Client: The target is a Rab-GAP TBC domain-containing protein from Euteleostomi, with this sequence: MPQDYYTKTLISSQWDVVCVWMLQADQCVLKDFMAEKIPRLAAHFEEHSVDVSLITFNWFLVVFVESLPSDILLRVWDAFLYEGTKVIFRYALALFKYKEEDILKIHDSGEIYQYLRFFAKTISDGRKLTNIAFSDMNPFPMKLLRNRRALHLERLQGELRELEAQQREFVTESAQRKDLDTILVSEDDEELYSIS

The starting minibinder is: MSDEEIERLADELAREYARMYAGEPPSLLREVLRETRYSVREVARAMREMGRDLSREEVRRIYSIAFLFHLITLRRMRARQ

Folding the sequences together gives this model.
Amino acid sequence: MPQDYYTKTLISSQWDVVCVWMLQADQCVLKDFMAEKIPRLAAHFEEHSVDVSLITFNWFLVVFVESLPSDILLRVWDAFLYEGTKVIFRYALALFKYKEEDILKIHDSGEIYQYLRFFAKTISDGRKLTNIAFSDMNPFPMKLLRNRRALHLERLQGELRELEAQQREFVTESAQRKDLDTILVSEDDEELYSIS
Amino acid sequence: MSDEEIERLADELAREYARMYAGEPPSLLREVLRETRYSVREVARAMREMGRDLSREEVRRIYSIAFLFHLITLRRMRARQ
Repeated sequence: MPQDYYTKTLISSQWDVVCVWMLQADQCVLKDFMAEKIPRLAAHFEEHSVDVSLITFNWFLVVFVESLPSDILLRVWDAFLYEGTKVIFRYALALFKYKEEDILKIHDSGEIYQYLRFFAKTISDGRKLTNIAFSDMNPFPMKLLRNRRALHLERLQGELRELEAQQREFVTESAQRKDLDTILVSEDDEELYSIS
Repeated sequence: MSDEEIERLADELAREYARMYAGEPPSLLREVLRETRYSVREVARAMREMGRDLSREEVRRIYSIAFLFHLITLRRMRARQ
């Protein structure tokens, strides 16, 4: 089944090769390309202290499933089979470029985040989106992507090693920690607040 | 797994990870756990739309990846402020 092939191959491969290090580095690479190819928007996000990786992480994790309309998603997945993971970057940048002028009109970080969580579903012109991804985002050499990924991995490596060291030390000591409920109480408070 | 089973497993994982990372500030962990839950829900919904239910092991793996990603991201955001 063609749908089953795409689902099993693309999603499984993404999870099999994805690690936290690669995923973090790829979000940094995405922000680098945004600064180069969509500089007004990159400056806008910096001005409002918006980290797009809170949104784009999910796009990378499931290759835009739930984020794009179904007909557009199938075009993205066909391109993914042809160009590989580079296509995820192309379409992420194309989405931002497609809505650049609308995003630039929003001047509150909370409203920007709210817009970013849902705007990809509002894309109506899949041919325009694909045109942006494969015309306006050129050149997009794989060597540049790999070099930027390697640079960001090196920069992040200290933070990840520290986190891993804490995790190993925690497994040794953590049997003694028993104040878990204090951390989890706020979910109940927010749920009651949201209902009322 | 059904949505109800996934939520129960996410509750178990949230408790496990909160103990594992109890050295982090509680407000940070609360945010990380919230974002992680959202990501797991998004992945589960996406896979179901593609006709595939996640196994227990797949949910654990997704949770681990999402938790660490959000921990690193939110930590760095706080450090810049």

Consultant: Every structure and binding outcome here is a computer prediction, and none is measured.

Client: Is predicted binding diminished in the binder mutant carrying A22D and I65Y?

Consultant: Yes, it is diminished relative to the reference, meaning the best design so far, here the start. Loop residue A22 grazes target R177, whereas aspartate finds no steady partner. In helix 3, both isoleucine and tyrosine at 65 rest on target V20. The contacts leave the loss unexplained, and neither edit is kept.

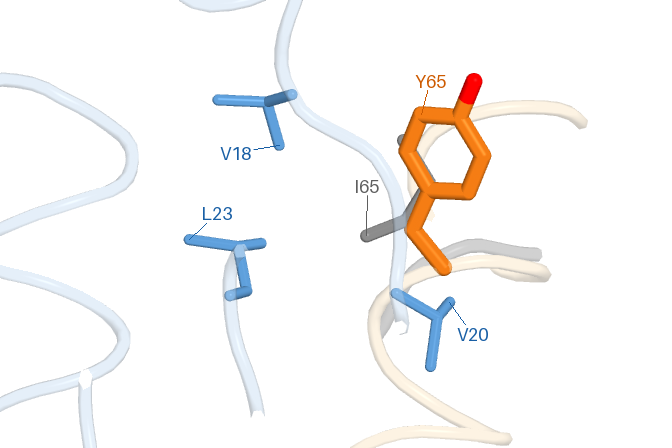
I65Y beside target V18, V20 and L23, with the old side chain gray, the new one orange and target residues blue. The close-ups each come from a single predicted structure, whose polar contacts are dashed; the text follows the consensus of the predictions, so the two can differ.

Client: Are R30H and A46N, both in helix 2, expected to raise or lower affinity?

Consultant: They are expected to lower it. Position 30 loses a faint touch on target I183. A46 sits against target V62 and V65; asparagine gives up V62, meets E66 and hydrogen-bonds to the V65 backbone. A small nonpolar residue may suit these valines better. The reference stays.

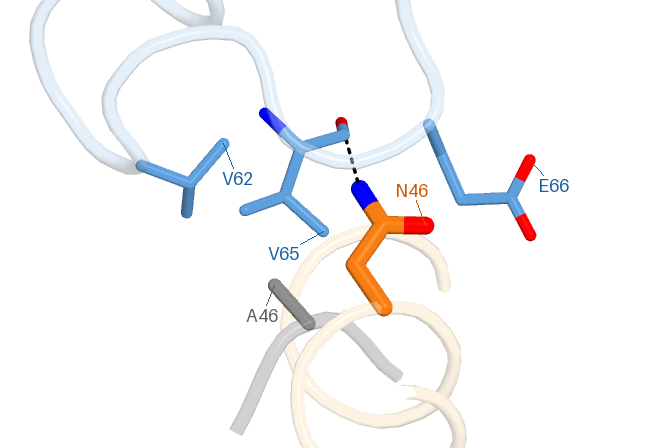
A46N with target V62, V65 and E66.

Client: Should the mutant with L68A and I72V keep, gain or lose binding?

Consultant: It is predicted to lose binding, so it is dropped. These helix 3 residues both reach target L163. Once shortened, 68 retains only target V20, and 72 retains Q24 but leaves L160 as well. The target's leucines probably need longer hydrophobic side chains to cover them.

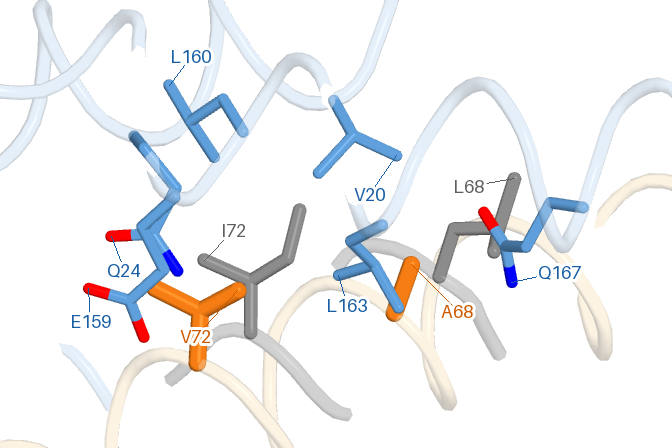
L68A and I72V with target V20, Q24, L160 and L163.

Client: Characterise the predicted outcome of R45V with R75N.

Consultant: Binding is predicted to be severely impaired. In helix 2, R45 lies against target E66, which valine hardly reaches. In helix 3, R75 brushes target E159, L163 and Q166, and asparagine brushes only L163. The binder shifts, losing its hydrogen bond from S39 to target N58. Removing two positive charges near glutamates may contribute. Both arginines stay.

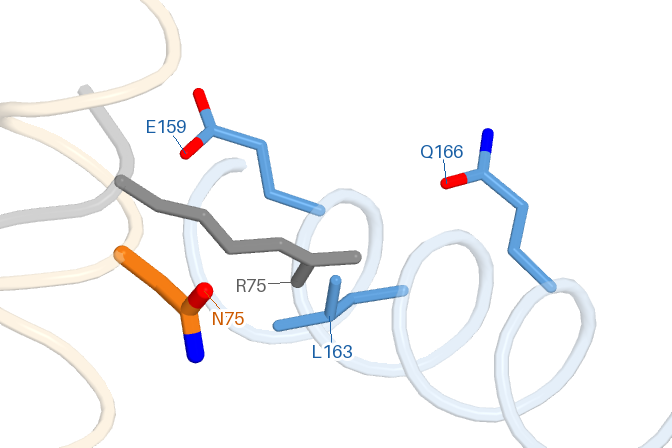
R75N with target E159, L163 and Q166.

Client: Do Y21M and R61H diminish predicted binding?

Consultant: No, it is about the same, and the reference stands. Y21, in helix 1, contacts target L163 and hydrogen-bonds to Q167; methionine instead makes a backbone hydrogen bond with target R177. In helix 3, position 61 swaps a hydrogen bond to the target's W15 backbone for one to D16. The new contacts may offset the old.

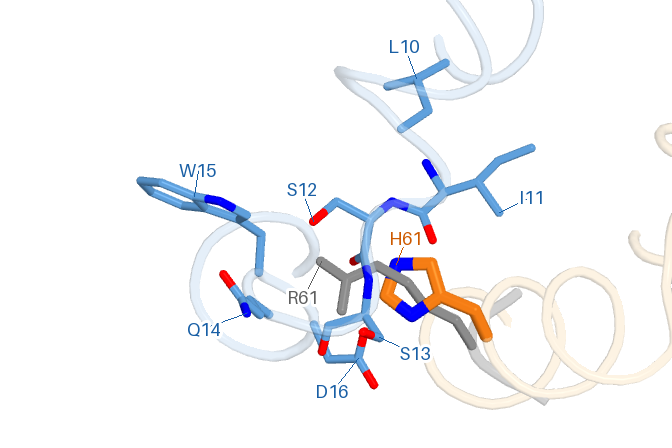
R61H near target W15 and D16.

Client: Would you expect R75Y with R80K to enhance or reduce affinity?

Consultant: I expect them to reduce it, so neither is retained. Tyrosine at 75 settles on target L163 and Q167, more contact than arginine makes. However, lysine at 80, late in helix 3, loses the salt bridge to target E46. The binder also moves, taking I72 off target L163. Either loss could outweigh the added packing.

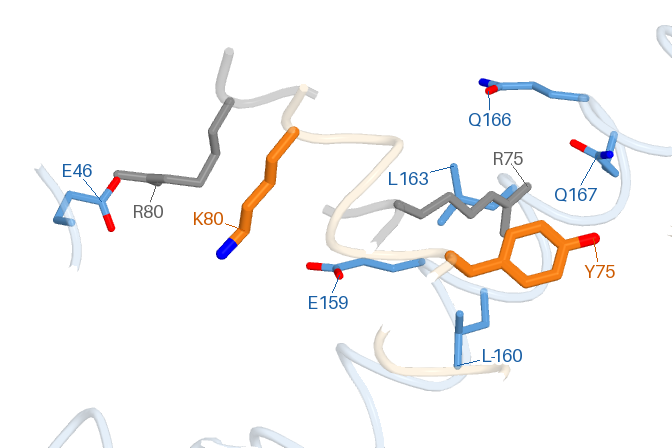
R75Y and R80K with target E46, L163 and Q167.

Client: Is the mutant with Y21H and R76Y likely to keep, gain or lose binding?

Consultant: It is predicted to lose a great deal and is discarded. In the reference, Y21 meets target L163 and Q167, while R76 in helix 3 forms a salt bridge with target E159, close to the positive R155. The mutant cannot be placed reliably, so its contacts are unknown. Losing that bridge is one possible cause.

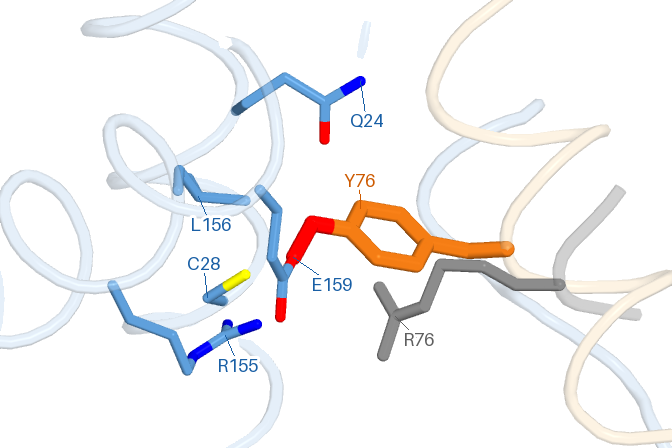
R76Y near target R155 and E159.

Client: What is the computed outcome of E58S with L74G?

Consultant: Computed binding is greatly impaired, and the reference stays. Both sit in helix 3, where E58 leans on target W15 and L74 skims target L54. No trustworthy arrangement emerges for the mutant. Glycine tends to destabilise helices, so it might loosen this one, though the serine could also matter.

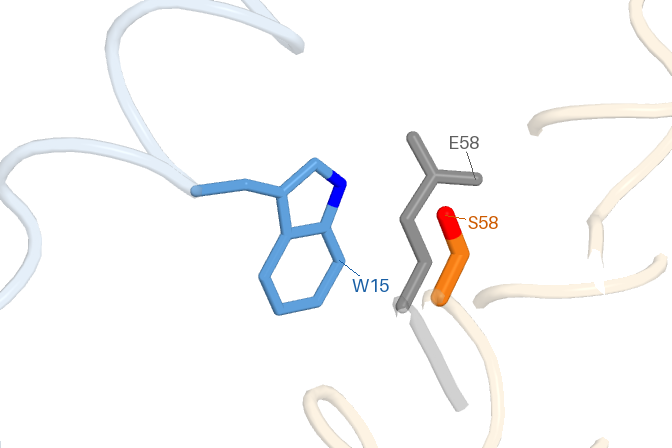
E58S beside target W15.

Client: Does predicted binding fall with F69Y and R76K?

Consultant: Yes, sharply, so both are rejected. F69, midway along helix 3, nestles among target L23, Q24, Q27, S53 and F57. The mutant's placement is too uncertain to give contacts. A hydroxyl may fit poorly in that pocket, or lysine, although still positive, may not reproduce arginine's pairing with target E159.

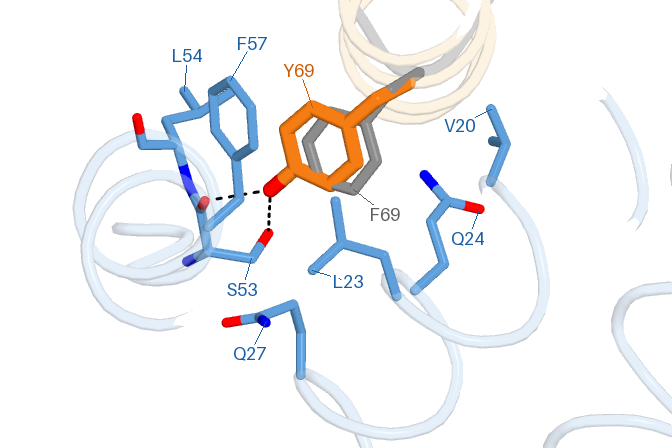
F69Y among target L23, Q24, Q27, S53 and F57.

Client: Are I62L and S64R expected to be affinity-enhancing or affinity-reducing?

Consultant: They are expected to be enhancing, and this mutant becomes the reference. Both lie in helix 3. I62 rests on target W15, while leucine just brushes target L61. S64 has no steady partner, but the longer arginine hydrogen-bonds to target Q167. That bond might help, as might leucine's greater preference for helices, but their effects are not separated.

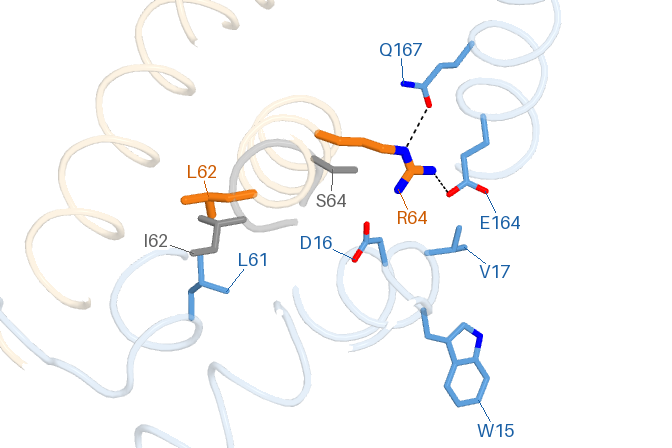
I62L and S64R with target W15, L61 and Q167.

Client: Should M20R with R64S keep, gain or lose binding?

Consultant: They are predicted to keep it, leaving the reference in place. M20 in helix 1 lies on target Q167 and F170, whereas arginine only grazes Q167 and V171. Restoring serine at 64 removes the hydrogen bond to Q167. That bond therefore looks dispensable, unless the other edit compensates.

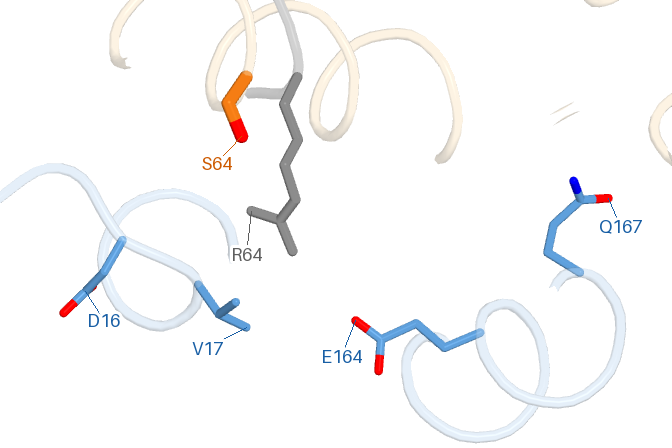
R64S near target E164 and Q167.

Client: Characterise the modelled binding of Y21L with E35S.

Consultant: Modelled binding is impaired, and the edits are dropped. Position 21 leaves target L163 and Q166 for a backbone hydrogen bond with R177, and the binder shifts. Serine at 35, in helix 2, loses the salt bridge to target R117. Since the Y21M mutant tolerates a similar exchange at 21, I suspect the missing bridge.

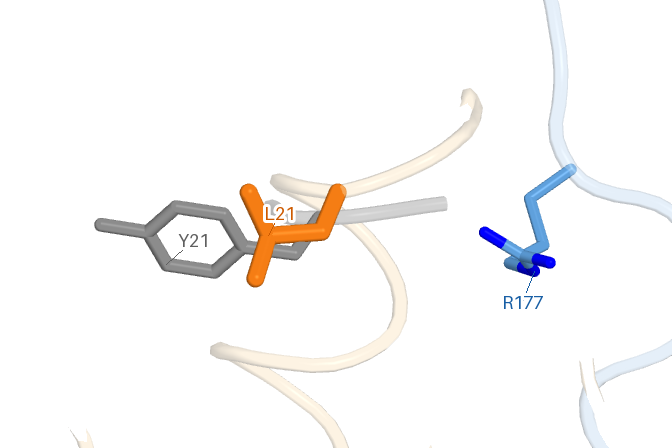
Y21L near target R177, with the old binder laid onto the new pose.

Client: Is predicted binding diminished by I65R and L74H?

Consultant: Yes, diminished, so the reference holds. Here I65 contacts target D16, C19, V20 and F57. Arginine keeps only V20 and adds a hydrogen bond to the target's L10 backbone. Histidine at 74 has less contact with target L54 than leucine does, and the binder moves. Both sites seem to prefer aliphatic residues, consistent with the I65Y and L74G mutants.

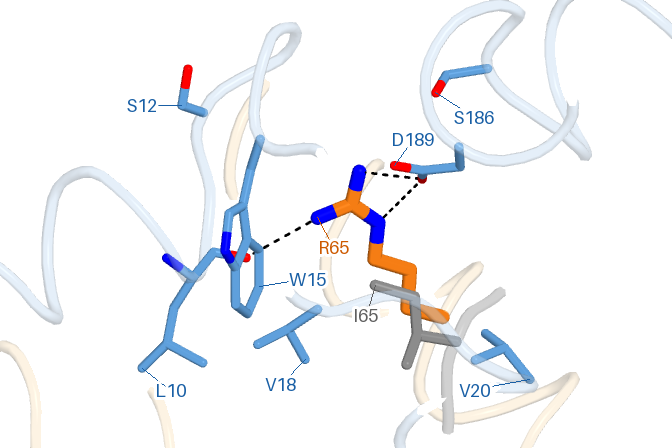
I65R with target L10, W15 and V20.

Client: Which way is affinity expected to move with L54F and R76Y?

Consultant: It is expected to fall steeply, and neither edit is kept. The binder's loop position 54 has no steady target contact before or after. Tyrosine at 76 lies against target E159 but cannot form arginine's salt bridge. Both mutants containing R76Y fare badly, which points toward that edit without isolating it.

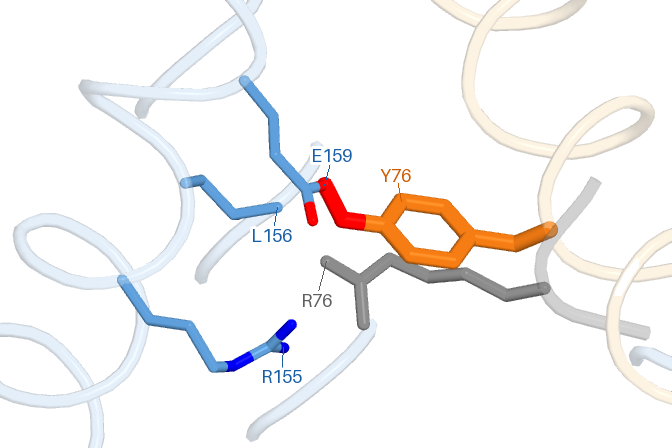
R76Y with target R155, L156 and E159.

Client: Is the mutant with Y17N and R64Q likely to keep, gain or lose binding?

Consultant: It is predicted to keep binding, and the reference is unchanged. Y17 in helix 1 skims target Q167 and R64 hydrogen-bonds to it; neither replacement has a steady partner. Binder L62 and I65 pick up target I11 and L10 respectively. Again, the bond from 64 appears optional.

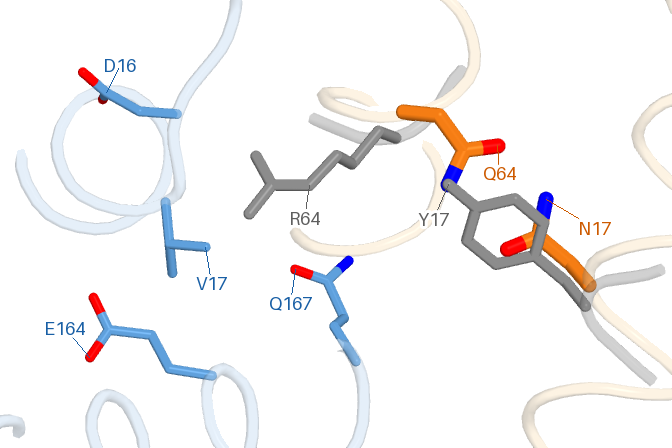
Y17N and R64Q near target E164 and Q167.

Client: Describe the predicted outcome of M50F with R76W.

Consultant: Predicted binding is impaired, so both are set aside. M50, at the end of helix 2, grazes target Q3 and V65, while phenylalanine sits against V65 and W77. Tryptophan at 76 contacts target Q24, C28 and L156, and replaces the E159 salt bridge with a hydrogen bond. The extra packing apparently does not make up for losing arginine.

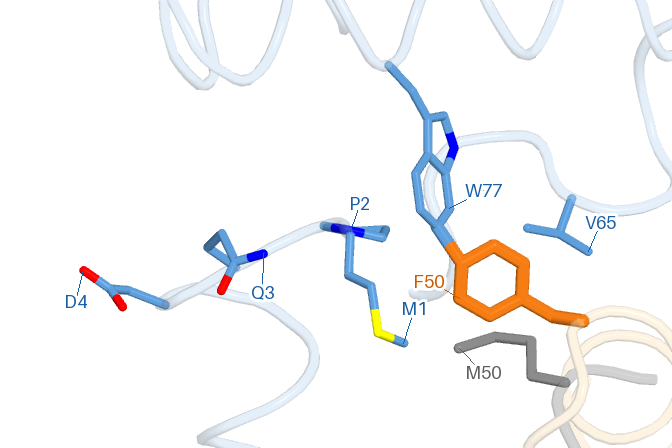
M50F with target Q3, V65 and W77.

Client: Do Y38R and V43T lower predicted binding?

Consultant: No, they enhance it, and this mutant becomes the reference. Both are in helix 2. Y38 hardly meets target R117, whereas arginine lies against it despite their like charges. Threonine, shaped much like valine, preserves the contact from 43 to target V62. Nearby binder E35 might ease the repulsion, but the contacts do not really explain the gain.

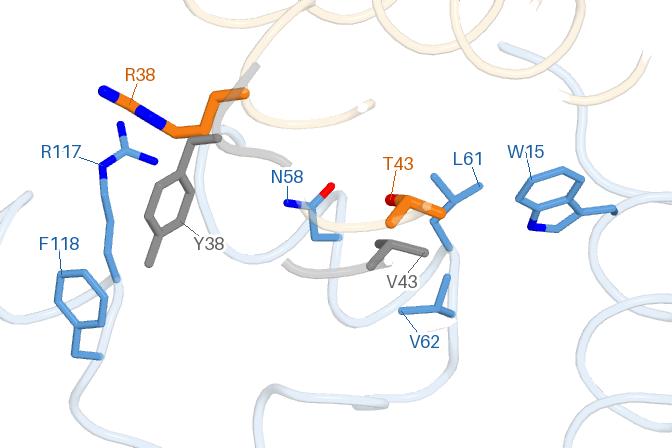
Y38R and V43T with target V62 and R117.

Client: Are R52K and M77Q expected to enhance or reduce affinity?

Consultant: They are expected to reduce it greatly. Loop residue R52 hydrogen-bonds to target S12, which lysine does not. M77 in helix 3 rests on target D51 and L54, while polar glutamine only brushes them and Y113. The binder shifts, plausibly because two separate holds weaken together. The reference stays.

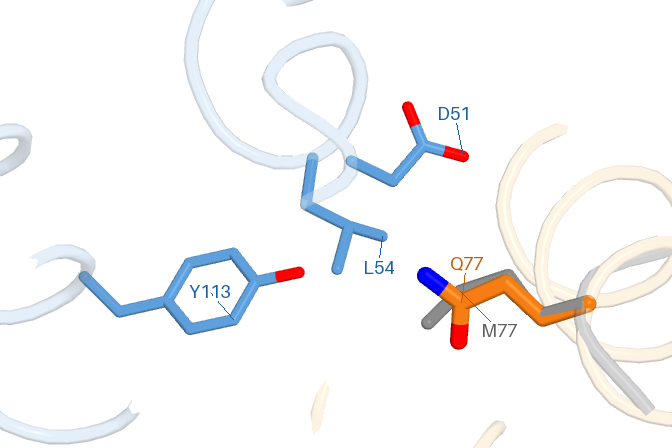
M77Q with target D51, L54 and Y113, with the old binder laid onto the new pose.

Client: Which design is best overall?

Consultant: The one carrying Y38R, V43T, I62L and S64R. It has a confidently modelled interface and is predicted to bind better than the start. Its sequence is: MSDEEIERLADELAREYARMYAGEPPSLLREVLRETRRSVRETARAMREMGRDLSREEVRRLYRIAFLFHLITLRRMRARQ

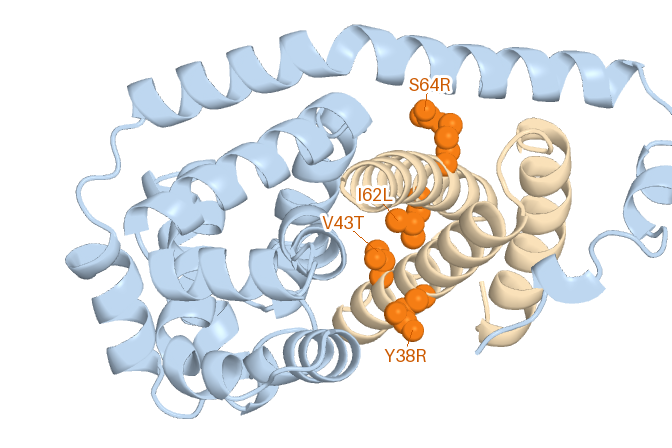
The whole final complex, with the target pale blue, the binder pale orange and side chains that differ from the start as orange spheres.

Client: What does this target want from a binder?

Consultant: The edits come in pairs, so preferences at single positions are inferences. The predictions favor a largely hydrophobic face on helix 3: phenylalanine at 69 in the pocket by target L23 and F57, sizeable aliphatic residues at 65, 68 and 72 against target V20, L160 and L163, and leucine at 74 and methionine at 77 on target L54. Binder L62 covers target W15 and L61 in the final model. On helix 2, they favor compact residues at 43 and 46 against target V62 and V65.

Among polar positions, they favor glutamate at 35 for target R117, arginine at 52 for target S12, and arginine at 76. Every mutant replacing R76 fares worse, although in the final model it hydrogen-bonds to target Q24 instead of pairing with E159. Arginine at 38 is accommodated, and binder positions 17, 20, 61 and 64 look more forgiving.

The predictions argue against shrinking the hydrophobic residues of helix 3 or making them polar, putting glycine in that helix, and assuming lysine can stand in for arginine. They also disfavor trading charged residues for aromatic bulk, even when it adds contact.